Biochemist: The target is the competence protein ComFB from Bacillota, or possibly one domain of it: MVVNYMEEIVENYLNNVLKTDKTYADTCKCSSCMDDMMAKALNNLKPYYITTKKGEIFAEYSSLETQHQAEVITEVIKAIEFVTKNKKHQ

The starting binder is a nanobody, numbered sequentially along its chain: QVQLVETGGGLVQAGGSLRLSCVASGGLSSVVLAGWFRQAPGKERDFVAGIVIRGGYTYYQDSVKGRFTISRDNAKNTVYLQMNSLKPEDTAVYYCKALEYVDTERGRYEDVWGRGTLVTVSS

In silico complex, binder last:
Amino acid sequence: MVVNYMEEIVENYLNNVLKTDKTYADTCKCSSCMDDMMAKALNNLKPYYITTKKGEIFAEYSSLETQHQAEVITEVIKAIEFVTKNKKHQ
Amino acid sequence: QVQLVETGGGLVQAGGSLRLSCVASGGLSSVVLAGWFRQAPGKERDFVAGIVIRGGYTYYQDSVKGRFTISRDNAKNTVYLQMNSLKPEDTAVYYCKALEYVDTERGRYEDVWGRGTLVTVSS
């Protein structure tokens, strides 16, 4: 099966930032807002399509995740800021 | 636009410690993210550590976790990198980077870089 590995990376960082950073304690975390944040971040990152044979593929790509960490977190932060600013509820 | 000046580099023996400072002229109020990158001779510039300025969320390259600590002092407009248990492979020019808001209405950000400070770790 072909998947975009960047989706897993972004989701993991998005969840971790929203759980741990006090700046975002009051950020809406409903499924719609989370989907908007995911979409915004992913649209600003190059996709990384892989074929999934579990274990082998994740082991091979773990070093690439580390190399992209700063870029991914940057786009996650921008996405949270964008969705929060453009959200209609109080 | 903020300007960044790194200090604290130098020569240190393996196992030693150094503390790098990055002073942001114009302050940190417009800075969303700050971080440290390093470039060893003949290598590409690599990420080391980062911090979300307002909330203090920190993140690290795996090779420095547990040895390096990023922090900031908003009153002094300074970002720090405390480097402990230094190894010869940590030898590099260390650069401070800031992601600064330019236009929040249009969602525009710019990267700002310091000129770097050399860290040499001898065996």

Where does it sit?

Structural biologist: Against two helical stretches of the target, around Asn16 and from Thr66 to Lys85, and the loop from Asp21 to Tyr24. CDR2 meets that loop, CDR1 lies near the target's Thr74, and CDR3 reaches its Lys78 and Glu81. All structures and outcomes here are computed predictions, plausible but untested by experiment. Each variant is compared with its parent, the best design so far.

Biochemist: The first variant changes Arg54 to His in CDR2 and Leu99 to Asn in CDR3. The arginine rests on the target's Thr23, the leucine on its Lys78.

Structural biologist: Predicted binding is reduced. His54 finds no steady partner and Asn99 only grazes Lys78. Both replacements probably offer less surface for packing, though their effects can't be separated.

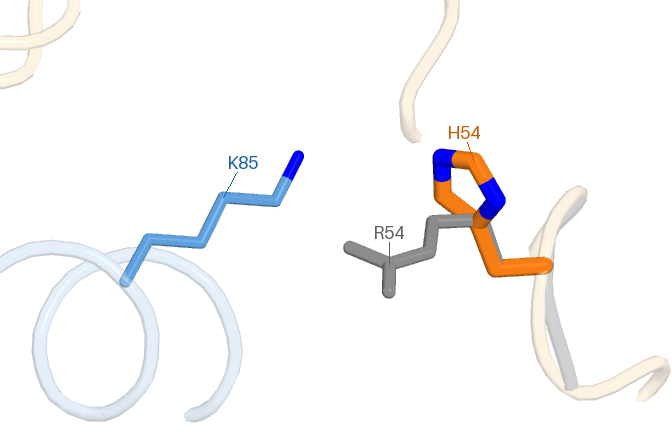
Arg54 to His, with the old binder laid onto the new pose, showing the old side chain in gray, the new in orange and target Lys85 in blue. In every panel, a dashed line is a polar contact in that particular model; the text counts only contacts that most of the models share.

Biochemist: What about Leu33 to Ile in CDR1, with Tyr109 to Trp in CDR3? The old residues touch the target's Thr74 and Lys78, respectively.

Structural biologist: Predicted binding is essentially unchanged, so the parent stays. Both keep their partners, while Ile33 adds the target's Ile77 and Trp109 its Glu81. These conservative swaps seem to do much the same job.

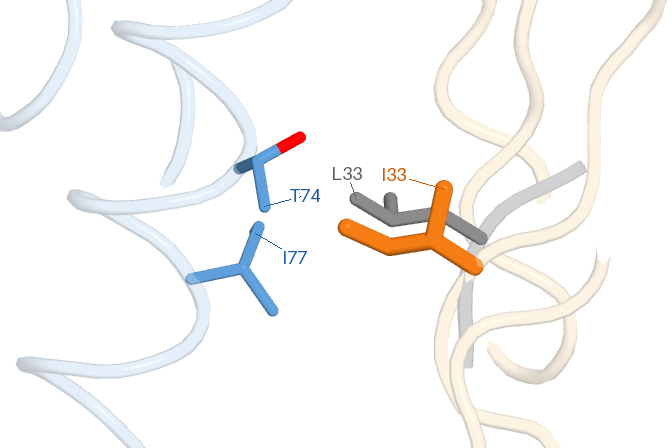
Leu33 to Ile, with target Thr74 and Ile77.

Biochemist: Suppose Tyr109 to Trp, at the Lys78 contact, comes instead with Glu105 to Asp, where CDR3 brushes the target's Lys85.

Structural biologist: The score is about level with the parent's, and neither mutation is kept. Trp109 again lies against Lys78 and Glu81, and Asp105 merely skims the target's Asn86. Either aromatic ring apparently serves at 109.

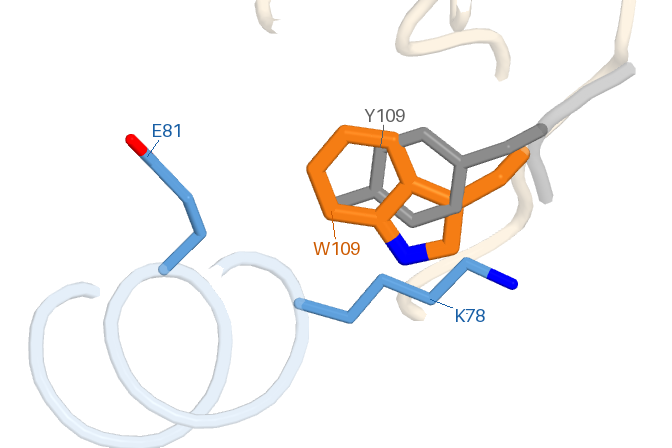
Tyr109 to Trp, with target Lys78 and Glu81.

Biochemist: And Gly55 to Ile with Tyr109 to Lys? The CDR2 glycine's backbone hydrogen-bonds to the target's Thr23, and the tyrosine leans on Lys78.

Structural biologist: That is expected to hurt badly, and the model cannot place the binder with confidence. Glycine permits backbone shapes that isoleucine resists, and a lysine could repel Lys78, but without a reliable pose these are guesses.

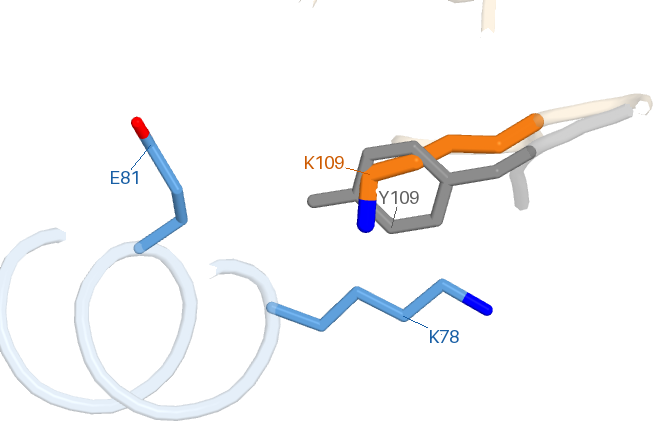
Tyr109 to Lys, with the variant laid onto the parent's pose and target Lys78 and Glu81 drawn.

Biochemist: Now Tyr101 to Arg, alone. This CDR3 tyrosine hydrogen-bonds to the target's Glu81.

Structural biologist: The modelled interface improves, and this becomes the parent. Arg101 forms a salt bridge with Glu81, and the binder's Tyr109 gains a hydrogen bond to the same glutamate. A positive partner likely suits that carboxylate better than a neutral hydroxyl.

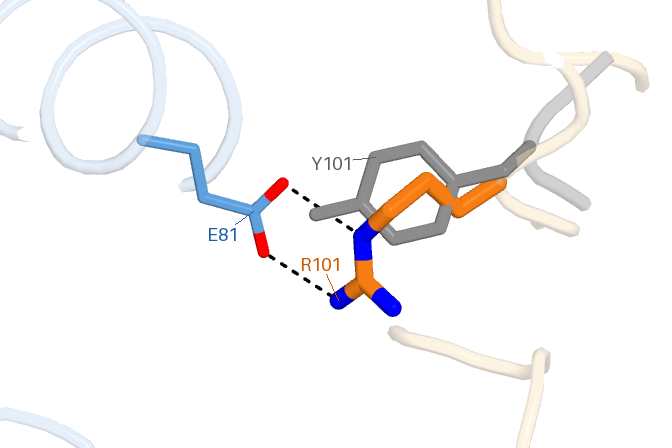
Tyr101 to Arg, with target Glu81.

Biochemist: Take Thr104 to Leu and Tyr109 to Leu, both in CDR3. The threonine hardly reaches the target's Lys85, while the tyrosine now lies on Lys78 and Glu81 and bonds to the latter.

Structural biologist: This variant is inferior by the score. Leu109 keeps the packing but has no hydroxyl for Glu81, which may be the cost. Leu104 gains a backbone hydrogen bond to Lys85, yet the binder's Val52 slips off the target's Ile77.

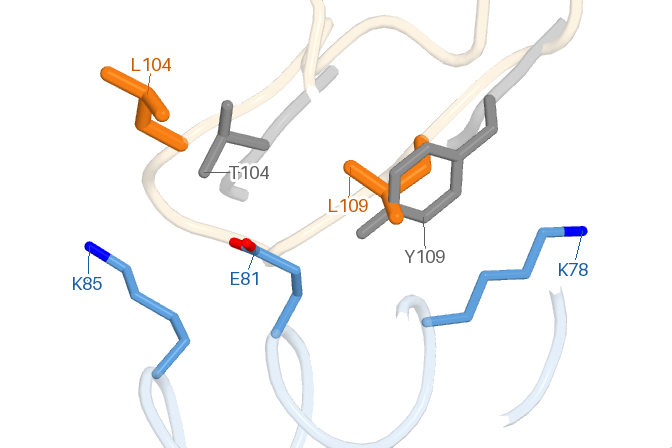
Tyr109 to Leu and Thr104 to Leu, with target Lys78, Glu81 and Lys85.

Biochemist: How about Leu33 to Phe with Val52 to Phe? The leucine touches the target's Thr74, and the valine, in CDR2, its Asp21 and Ile77.

Structural biologist: We expect a much weaker binder. Both rings reach the target's Ile73 and Ile77, and Phe52 also meets Val17, Asp21 and Tyr24. But the binder's Arg54 leaves Thr23, and its Tyr57 loses both Val17 and a backbone bond to Asp21. The rings together may push CDR2 out of place.

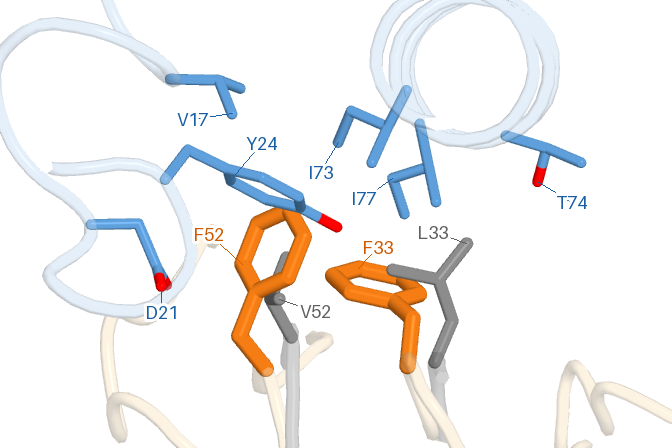
Val52 to Phe and Leu33 to Phe, with target Val17, Asp21, Tyr24, Ile73, Thr74 and Ile77.

Biochemist: Then Val52 to Ile, at that Asp21 and Ile77 contact, with Tyr109 to Asp, beside Lys78 and Glu81?

Structural biologist: The modelled interface deteriorates. Ile52 keeps the valine's partners, but Asp109 makes only glancing contact, and the binder's Asp62 loses its hydrogen bond to the target's Thr66. A short acid near Glu81 is plausibly a poor substitute for the ring.

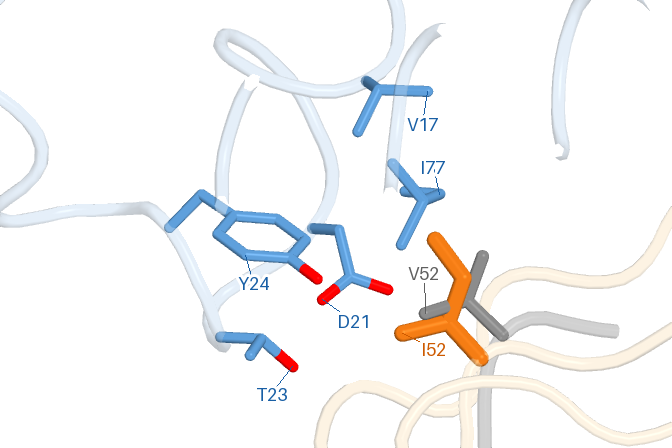
Val52 to Ile, with target Val17, Asp21, Thr23, Tyr24 and Ile77.

Biochemist: What does Leu33 to Trp do by itself, replacing the side chain against the target's Thr74?

Structural biologist: Predicted binding is sharply reduced, and no dependable pose emerges. The large indole may not fit among this parent's side chains, but there are no trustworthy contacts to show why.

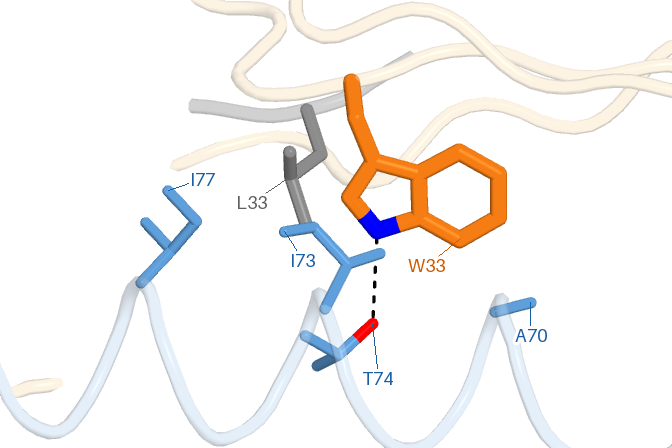
Leu33 to Trp, with target Ala70, Ile73, Thr74 and Ile77.

Biochemist: And Leu33 to Trp together with Val52 to Asn? The old residues again touch the target's Thr74, and its Asp21 and Ile77.

Structural biologist: That pair is expected to help, and both carry forward. Trp33 covers the target's Ala70, Ile73 and Ile77 and hydrogen-bonds to Thr74, while Asn52 hydrogen-bonds to Asp21. The framework's Phe37 and Phe47 gain packing on the helix, although Asp62 leaves Thr66. Since the tryptophan alone does so poorly, it evidently depends on the change at 52. Perhaps asparagine cedes Ile77 to the ring while securing the loop.

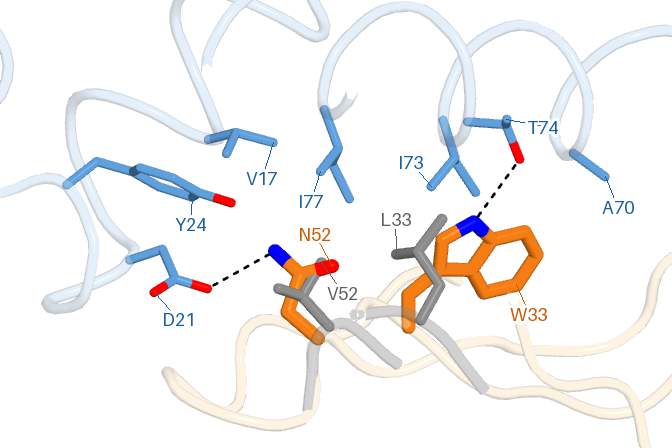
Leu33 to Trp and Val52 to Asn, with target Val17, Asp21, Tyr24, Ala70, Ile73, Thr74 and Ile77.

Biochemist: Consider Val32 to Ala in CDR1, with Thr104 to Pro. In this parent the valine sits on the target's Ile77, and the threonine's backbone bonds to Lys85.

Structural biologist: The variant is superior by the score and becomes the parent. Ala32 scarcely reaches Ile77, Pro104 has no steady partner, and Tyr109 packs less on Glu81, so contacts don't explain the gain. Proline might stiffen CDR3, or alanine ease crowding beside Trp33, but neither mutation is tried alone.

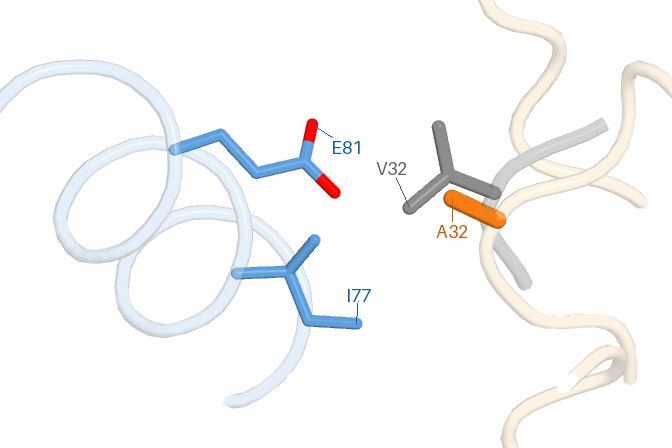
Val32 to Ala, with target Ile77 and Glu81.

Biochemist: What of Tyr59 to Asn with Glu105 to Asp? The CDR2 tyrosine covers the target's Tyr13, Val17 and Ile73. The glutamate now packs against Lys85 and bonds to it through the backbone.

Structural biologist: Those are expected to hurt. Asp105 makes a salt bridge with Lys85, but Asn59 only brushes the target's Gln69 and Ile73, and Trp33 loses its hydrogen bond to Thr74. Uncovering a largely hydrophobic patch probably outweighs an exposed charge pair.

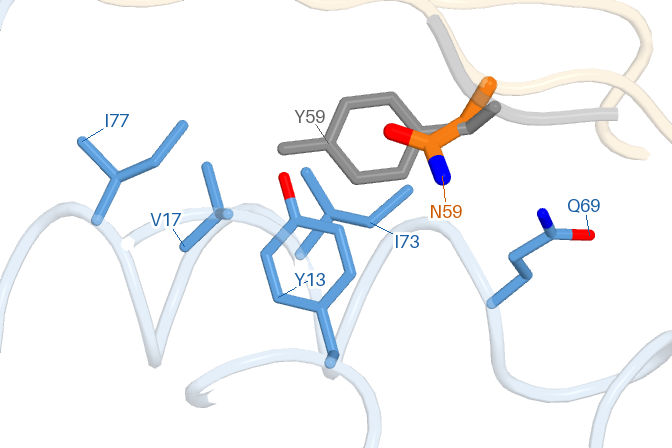
Tyr59 to Asn, with target Tyr13, Val17, Gln69, Ile73 and Ile77.

Biochemist: Another variant has Leu99 to Val and Glu105 to Pro. The leucine now rests on the target's Thr74, and the glutamate on Lys85.

Structural biologist: It is expected to be a weaker binder. Val99 falls almost short of Thr74, and Pro105 skims the target's Phe82 and Lys85 without the backbone bond. Lost reach at either position could be responsible.

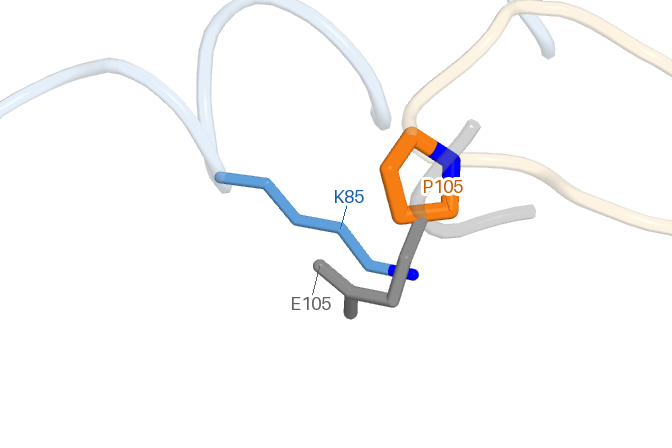
Glu105 to Pro, with target Lys85.

Biochemist: How does Tyr59 to Phe fare with Pro104 to Ile? The tyrosine spans the target's Tyr13, Val17 and Ile73, and the proline has no regular contact.

Structural biologist: The modelled interface deteriorates markedly. Ile104 gains a backbone bond to Lys85, but Phe59 retains only Ile73, and the binder's Tyr57 comes off the target's Thr20 and Asp21. The hydroxyl may help seat the ring at 59, and losing proline may loosen CDR3.

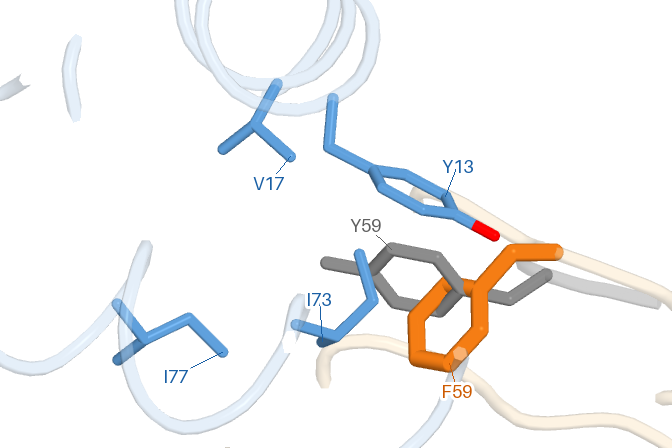
Tyr59 to Phe, with target Tyr13, Val17, Ile73 and Ile77.

Biochemist: And Asn52 to Leu on its own? The asparagine hydrogen-bonds to the target's Asp21.

Structural biologist: Predicted binding is reduced. Leu52 packs against Val17, Asp21 and Ile77 but cannot make that bond, and the binder's Phe47, Tyr57 and Tyr59 each lose some packing. With valine, this suggests that Trp33 prefers a small polar neighbour to a hydrophobic one.

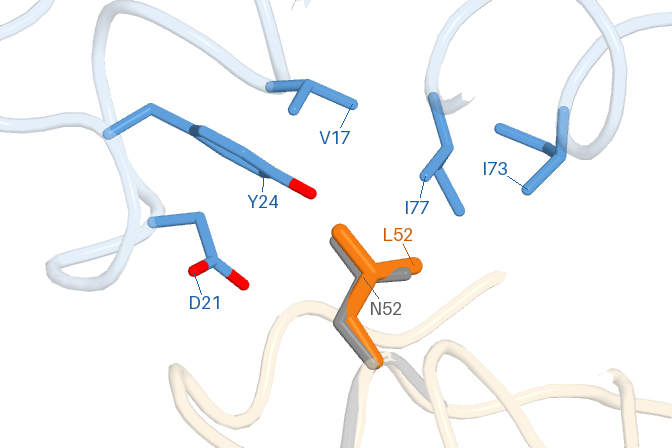
Asn52 to Leu, with target Val17, Asp21, Tyr24, Ile73 and Ile77.

Biochemist: What if Tyr59 to Phe, over the target's Tyr13, Val17 and Ile73, comes with Arg106 to His? That CDR3 arginine just grazes Lys85.

Structural biologist: By the score, it is inferior to the parent. His106 has no steady contact, Phe59 again keeps only Ile73, and the binder's Phe47 again leaves Ile73. The repeated pattern points to the missing hydroxyl, though this mutation never appears alone.

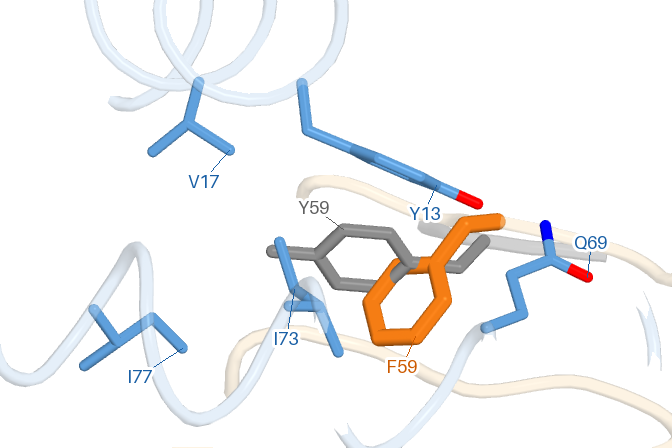
Tyr59 to Phe, with target Tyr13, Val17, Gln69, Ile73 and Ile77.

Biochemist: Which design comes out best overall?

Structural biologist: The one carrying Val32 to Ala, Leu33 to Trp, Val52 to Asn, Tyr101 to Arg and Thr104 to Pro. Its interface is confidently modelled, and it is expected to be a far stronger binder than the start: QVQLVETGGGLVQAGGSLRLSCVASGGLSSVAWAGWFRQAPGKERDFVAGINIRGGYTYYQDSVKGRFTISRDNAKNTVYLQMNSLKPEDTAVYYCKALERVDPERGRYEDVWGRGTLVTVSS

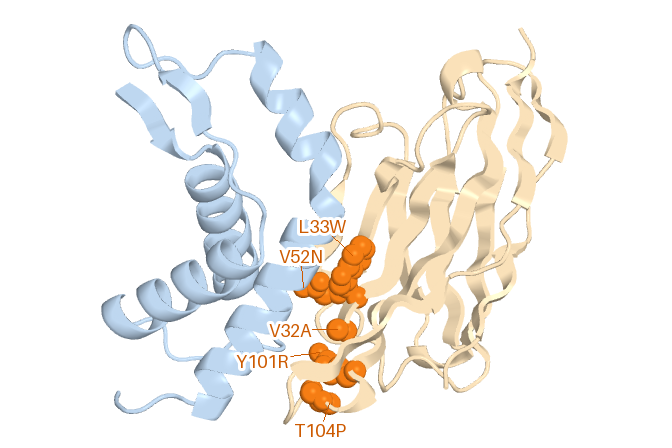
The whole final complex, with the target pale blue, the binder pale orange and the side chains that differ from the start as orange spheres.

Biochemist: So what does this target want from a binder?

Structural biologist: The predictions favor aromatic cover for its helical face. The binder's Trp33, supported by Phe37 and Phe47, covers the stretch from Gln69 to Ile77, while Tyr57 and Tyr59 reach the helix bearing Val17. That tryptophan needs the right neighbour, with Asn52 bonding to the target's Asp21. Arg54 and Gly55 hold the target's Thr23.

In CDR3, they favor a positive side chain at 101 for the target's Glu81, an aromatic at 109 for Lys78, leucine's reach at 99 for Thr74, and Glu105 against Lys85. Ala32 and Pro104 are favored as a pair, for unclear reasons.

They argue against a large ring at 33 beside a hydrophobic residue at 52. With less certainty, because those mutations come in pairs, they also disfavor replacing Gly55 or Tyr59, shortening Leu99, or giving up the ring at 109.